# Editing a minibinder against a carboxypeptidase regulatory-like domain

The target is a bacterial protein containing a carboxypeptidase regulatory-like domain; the sequence here may cover only part of the protein.

Target sequence: MLVMLVAVPVLSRAESPERAPPGVFIGTVIGVKSGEPVPDVAVIATSPSFSGERGAVTDEQGRYRLPMLPAGTYTLRFEHPDFNTYSRSDILLRANRTVRVKVELLELPPPPPPPDPAIVKQTRK

The starting minibinder, 90 residues long: DRETLRFRVRNDDEDVVLPPDALMEWTYTRPGWTLSMRAVAVGPRTLDVEFTVTRTGKLSKKQRRRIRRMIRFLRRRVRKVLRRARRRRR

The site lies along an exposed target strand, Glu53 to Val57, and the surface beside it, where nonpolar Ala42 and Ile44 sit among acidic Asp40, Asp59 and Glu79. The binder pairs its second strand with this edge and lays its helix over the neighbouring surface. All structures and outcomes are computed rather than measured, so each binding effect is a prediction.

Each candidate is built from and compared with the reference, the best design so far, initially the starting sequence.

## 1. Ala22 to Thr, Met70 to Asp

Editing binder Ala22 to Thr in a loop and Met70 to Asp in the helix gives a candidate that ranks far better. Thr22 rests against target Ser51, where alanine had no stable contact, while Asp70 gives up methionine's packing on target Val57.

The binder shifts, bringing its Leu23 against target Arg54. Its Tyr28 loses a hydrogen bond to target Asp40, and its Arg30 leaves target Asp59. The new seating may explain the gain, but neither edit can be credited alone. Both enter the reference.

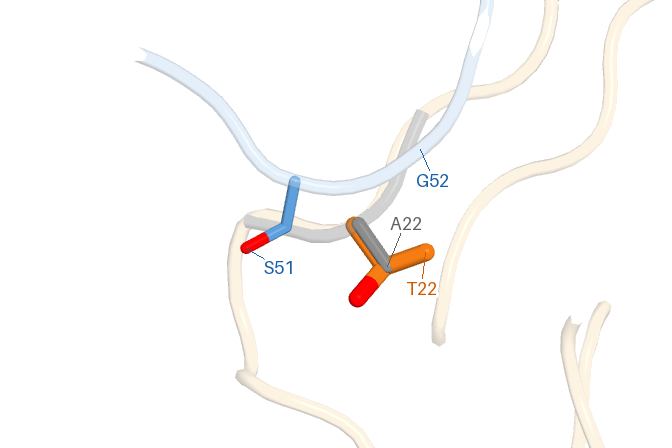
Ala22 to Thr near target Ser51 and Gly52, with the old binder laid onto the new pose, the old side chain gray, the new one orange and target residues blue. Only one of the repeated predictions is pictured each time, with dashes for its possible hydrogen bonds; a bond that most other predictions lack is treated as absent in the text.

## 2. Leu23 to Trp, Arg66 to Asn

With Leu23 to Trp in the pairing strand and Arg66 to Asn in the helix, the design is predicted to bind far more weakly. The pose moves, and Trp23 still lies against target Arg54 but loses the backbone hydrogen bond to it. Neutral Asn66 drops the salt bridge to target Asp40. The bulky ring may disturb strand pairing, though the two effects cannot be separated. The reference stays.

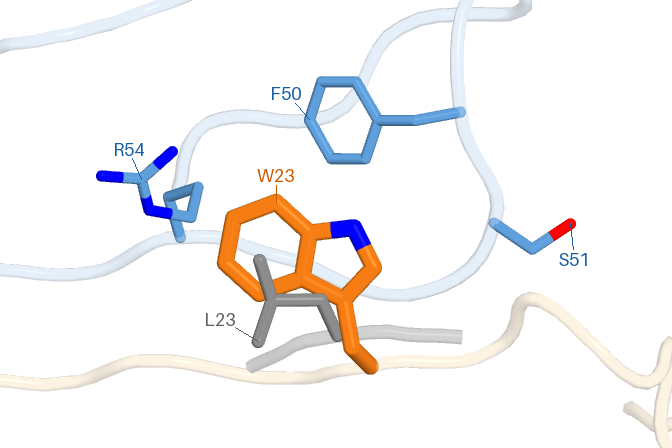
Leu23 to Trp beside target Phe50, Ser51 and Arg54.

## 3. Arg66 to Tyr, Arg77 to His

Two helix edits, Arg66 to Tyr and Arg77 to His, leave this candidate far inferior by the score. In the reference, these arginines form salt bridges with target Asp40 and Glu53, respectively. Removing positive charge opposite an acidic surface is a plausible cost, but the candidate has no reliable pose in which to check this. Neither edit is kept.

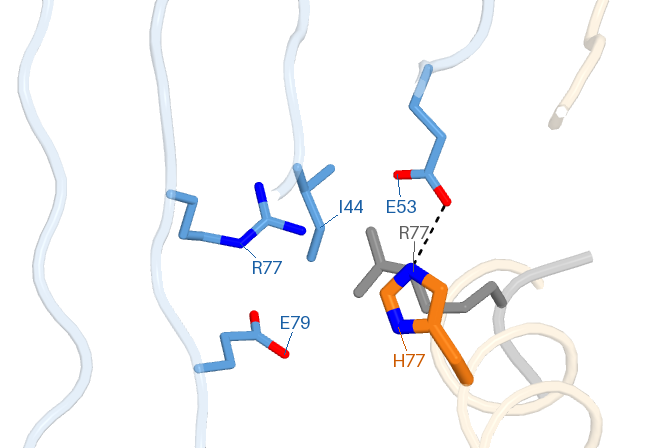
Binder Arg77 to His near target Ile44, Glu53 and Glu79.

## 4. Tyr28 to Glu, Arg77 to Lys

A much weaker binder is expected from Tyr28 to Glu in the strand with Arg77 to Lys in the helix. Tyr28 covers target Val57 in the reference, and a carboxylate probably suits that nonpolar neighbour poorly. Lysine keeps the charge that pairs with target Glu53, but has less reach than arginine. The new contacts are too uncertain to interpret, and both edits are dropped.

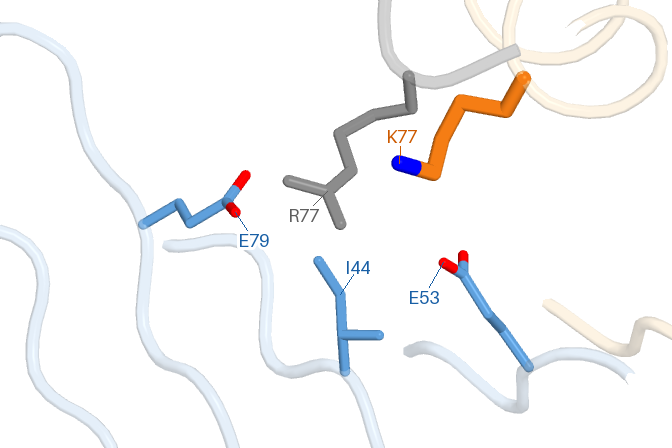
Arg77 to Lys with target Ile44, Glu53 and Glu79.

## 5. Glu25 to Lys, Arg90 to Gly

This candidate combines Glu25 to Lys in the strand with Arg90 to Gly at the binder's end, and ranks far worse. Glu25 pairs its backbone with target Glu53 and Gly55 and forms a salt bridge with target Arg54, whereas Arg90 has no lasting contact. Lysine would put like charges together, making it the likelier cause, although no dependable pose emerges. The reference is unchanged.

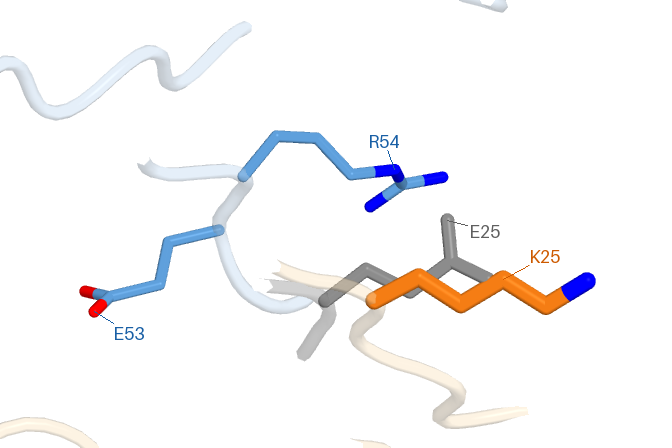
Glu25 to Lys near target Glu53 and Arg54, with the candidate laid onto the reference pose.

## 6. Thr22 to Leu, Trp26 to Tyr

Predicted binding is far weaker after Thr22 to Leu in the loop and Trp26 to Tyr in the strand. Trp26 spreads across target Ala42, Ile44, Glu53, Gly55 and Ala56. Tyrosine preserves the hydrogen bond to Glu53 but no longer covers Ala42, Ile44 or Ala56, suggesting that the larger ring matters. Leu22 only grazes target Ser51 and Gly52, while binder Asp21 gains a hydrogen bond to that serine. Neither edit carries forward.

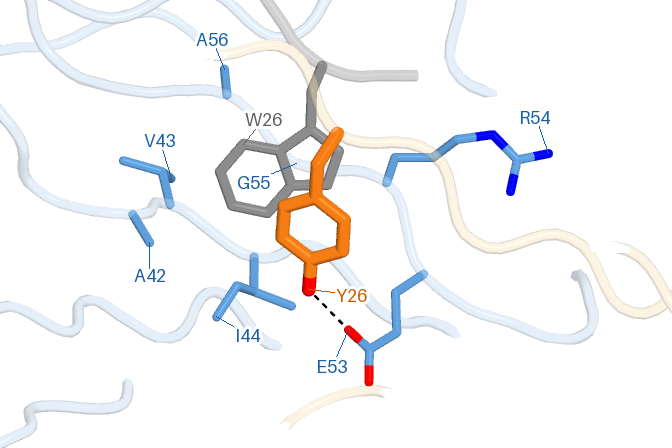
Trp26 to Tyr over target Ala42, Ile44, Glu53, Gly55 and Ala56.

## 7. Glu25 to Lys, Arg77 to Val

Pairing Glu25 to Lys with Arg77 to Val makes the design far inferior by the score. The strand edit removes the acidic partner of target Arg54, and the helix edit removes the basic partner of target Glu53. Lost charge complementarity is a reasonable inference, though the candidate cannot be placed with confidence. The reference holds.

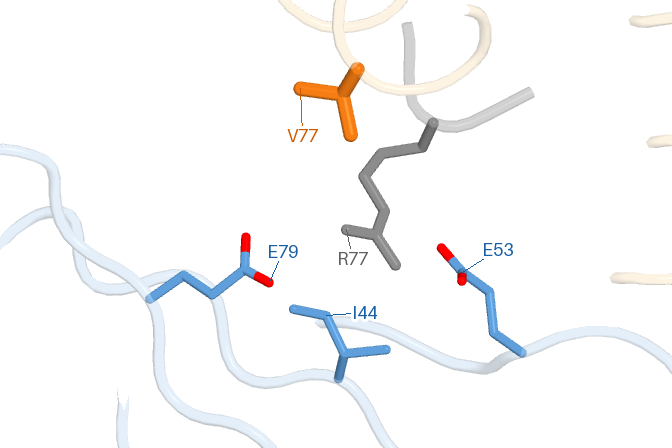
Arg77 to Val near target Ile44, Glu53 and Glu79, with the candidate laid onto the reference pose.

## 8. Thr22 to Phe, Trp26 to Phe

The candidate carrying Thr22 to Phe and Trp26 to Phe ranks worse. In the binder's loop, Phe22 lies against target Ser51 and Gly52, and Asp21 gains a hydrogen bond to the serine. Phe26 touches target Ile44, Arg54 and Gly55, but misses Ala42 and Ala56 and has no donor for Glu53. Binder Glu25 also stops packing against target Arg54. The smaller ring probably replaces tryptophan only in part, and both edits are set aside.

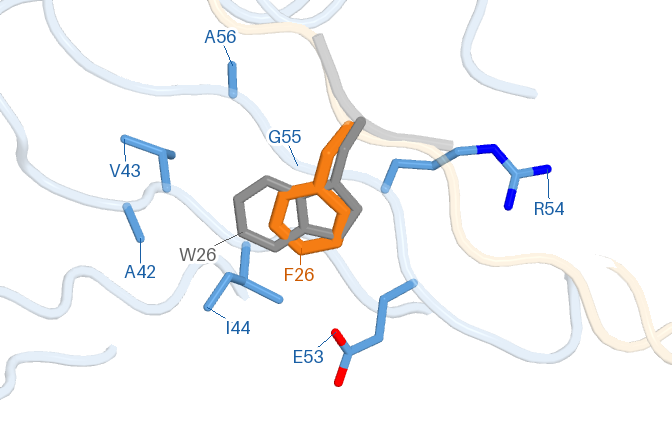
Trp26 to Phe among target Ala42, Ile44, Glu53, Arg54 and Gly55.

## 9. Leu23 to Thr, Arg30 to Phe

With Leu23 to Thr and Arg30 to Phe, both in the pairing strand, the design is predicted to bind more tightly. Thr23 keeps the backbone pairing with target Ser51 and Glu53 and hydrogen bonds to Arg54, a polar neighbour that plausibly suits a small hydroxyl side chain. Phe30 trades a salt bridge with target Asp40 for nonpolar contact with Val57.

Elsewhere, binder Thr22 gains a hydrogen bond to target Ser51, and binder Val81 meets target Glu53. Either edit could drive the gain, and both join the reference.

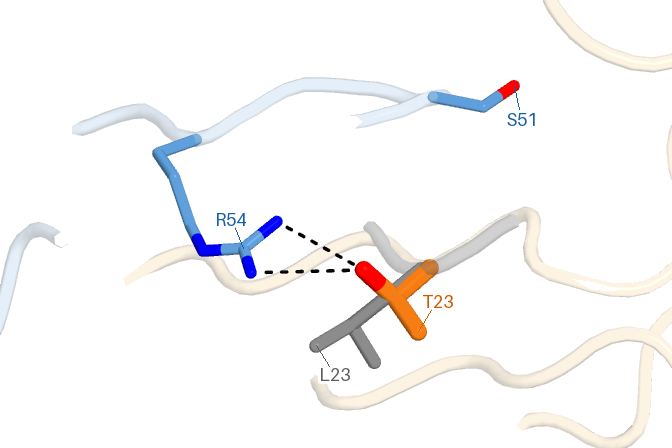
Leu23 to Thr beside target Ser51 and Arg54.

## 10. Val9 to Gly, Glu25 to Gly

Val9 to Gly in the binder's first strand and Glu25 to Gly in its second are expected to give a much weaker binder. Val9 has no persistent target contact in the reference, while Glu25 supplies backbone pairing and the salt bridge to target Arg54. Glycine removes that charge and may loosen both strands, but no trustworthy pose is available to confirm it. The edits are discarded.

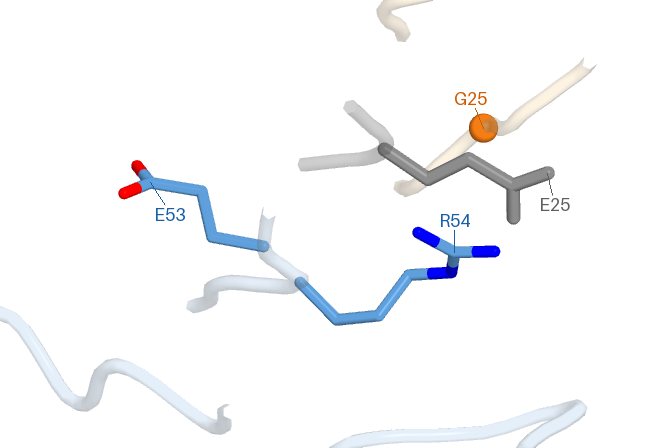
Glu25 to Gly near target Glu53 and Arg54, with the candidate laid onto the reference pose.

## 11. Met24 to Glu, Phe30 to Leu

The strand edits Met24 to Glu and Phe30 to Leu rank far worse together. Met24 sits against target Glu53, so a glutamate there could be repelled. Leucine remains nonpolar but may cover target Val57 differently from phenylalanine. With the candidate's placement uncertain, both explanations are tentative. The reference stands.

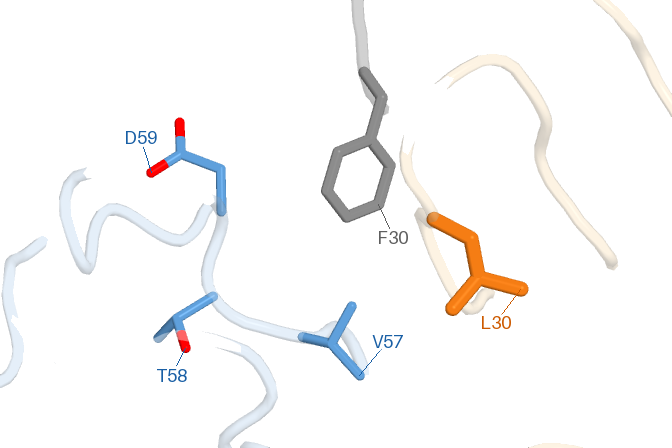
Phe30 to Leu near target Val57, Thr58 and Asp59, with the candidate laid onto the reference pose.

## 12. Thr23 to Arg, Lys61 to Arg

Much weaker binding is predicted for Thr23 to Arg in the strand with Lys61 to Arg in the helix. Arg23 retains the backbone pairing but loses the hydrogen bond to target Arg54, and binder Thr22 loses its bond to target Ser51. Position 61 makes no steady contact in either form. A long, positive side chain near target Arg54 is therefore the likelier problem. Neither edit is retained.

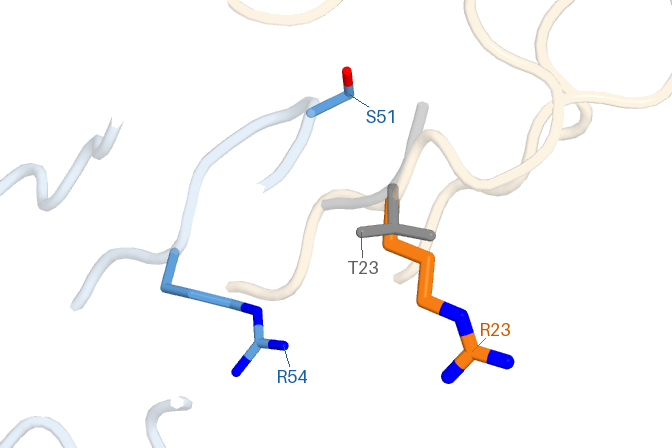
Thr23 to Arg beside target Ser51 and Arg54.

## 13. Phe73 to Met, Val81 to Lys

Changing Phe73 to Met and Val81 to Lys in the helix yields a far inferior candidate by the score. In the reference, Phe73 rests on target Ala42 and Val81 against target Glu53. More flexible side chains may unsettle this packing, even though lysine could in principle pair with the glutamate. No reliable pose shows which edit matters, and the reference remains.

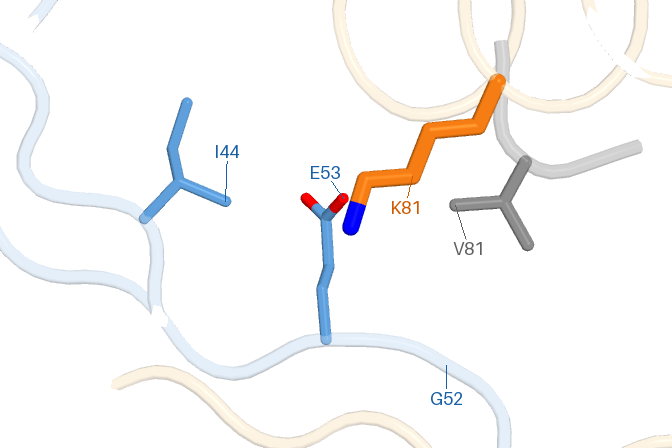
Val81 to Lys near target Ile44, Gly52 and Glu53, with the candidate laid onto the reference pose.

## 14. Tyr28 to Val, Phe30 to Arg

Tyr28 to Val and Phe30 to Arg, both in the strand, make the candidate superior by the score. Val28 maintains contact with target Val57 using a compact side chain that generally favors strands. Arg30, the starting residue, leaves that valine and restores the salt bridge to target Asp40. Binder Thr22 loses its hydrogen bond to target Ser51. The mix of packing and charge pairing may account for the gain, and both edits pass into the reference.

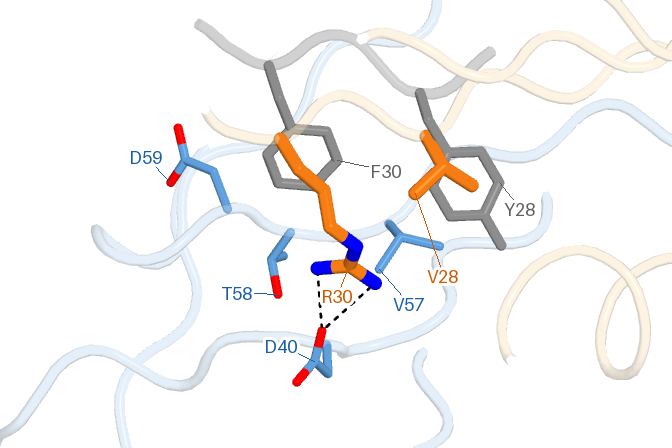
Phe30 to Arg and Tyr28 to Val with target Asp40, Val57, Thr58 and Asp59.

## 15. Trp26 to Tyr, Arg66 to His

A weaker binder is expected when Trp26 to Tyr accompanies Arg66 to His. Tyrosine again hydrogen bonds to target Glu53 but leaves Ala42, Ile44, Ala56 and Val57, which probably costs nonpolar burial. His66 merely brushes target Asp40 and Glu60, without a salt bridge.

Binder Asp70 now approaches the like-charged target Asp40, and binder Thr22 leaves target Ser51, although binder Lys80 gains a salt bridge to target Glu79. The edits are not kept.

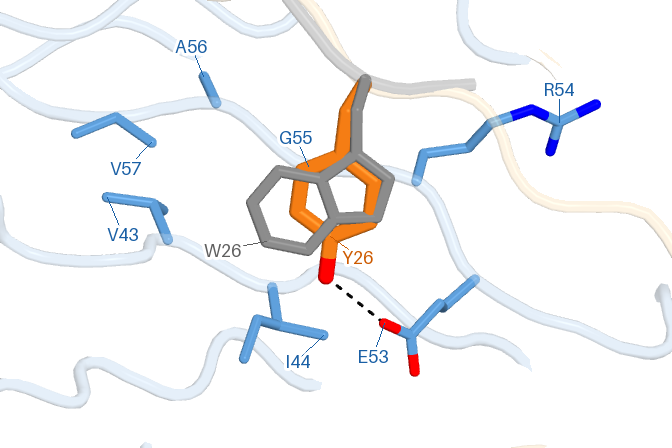
Trp26 to Tyr among target Ile44, Glu53, Gly55, Ala56 and Val57.

## 16. Arg66 to Gly, Arg69 to Val

After the helix edits Arg66 to Gly and Arg69 to Val, the candidate ranks about the same. The pose shifts, and both the Arg66 salt bridge and the faint Arg69 contact with target Asp40 disappear. That bridge thus seems dispensable here, hinting that earlier losses involving position 66 owe more to the accompanying edits. The reference is not replaced.

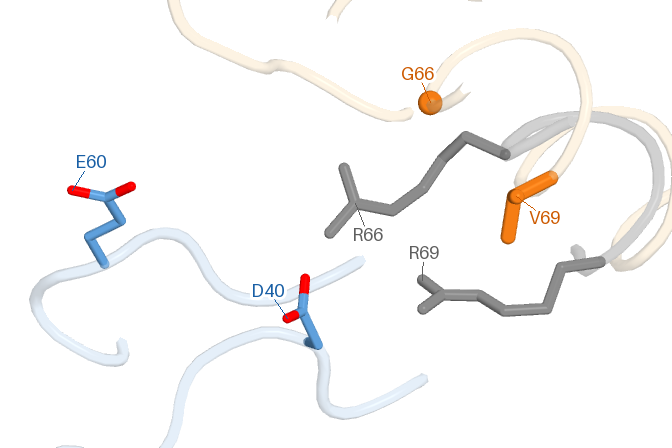
Arg66 to Gly and Arg69 to Val near target Asp40 and Glu60.

## The resulting design and what the target favors

Candidate 14 is the best overall, ranking far better than the start with a confidently predicted interface. Its net edits are Ala22 to Thr, Leu23 to Thr, Tyr28 to Val and Met70 to Asp.

Final sequence: DRETLRFRVRNDDEDVVLPPDTTMEWTVTRPGWTLSMRAVAVGPRTLDVEFTVTRTGKLSKKQRRRIRRDIRFLRRRVRKVLRRARRRRR

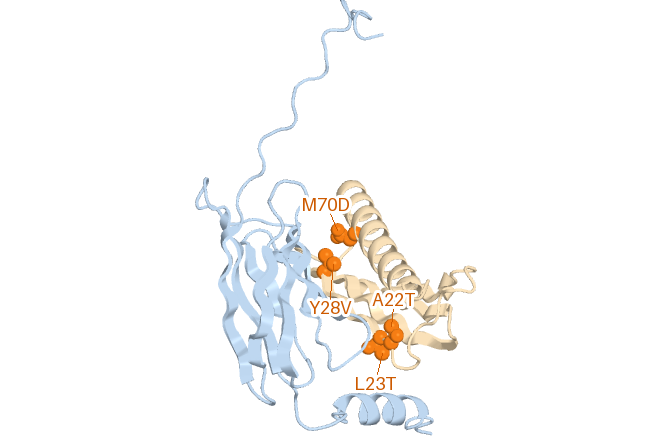
The whole final complex, with the target pale blue, the binder pale orange and side chains that differ from the start as orange spheres.

The predictions favor a binder strand whose positions 23, 25 and 27 pair with the target backbone at Ser51, Glu53 and Gly55. Because edits come in pairs, side-chain preferences are inferences. Small, polar threonines suit binder positions 22 and 23, beside target Ser51 and Arg54. Methionine at 24 lies against target Glu53, and glutamate at 25 complements target Arg54. Tryptophan at 26 combines broad coverage of the target's Ala42 and Ile44 patch with a hydrogen bond to Glu53. Valine at 28 and arginine at 30 serve target Val57 and Asp40, respectively.

On the helix, the favored design keeps Phe73 over target Ala42, Arg77 paired with target Glu53 and Glu79, and both Val81 and Arg84 against target Glu53. Binder Arg66 appears less important.

The predictions disfavor candidates with tryptophan or arginine at binder position 23, acids at 24 or 28, lysine or glycine at 25, smaller rings at 26, or replacements for Arg77 or the Phe73 and Val81 pair.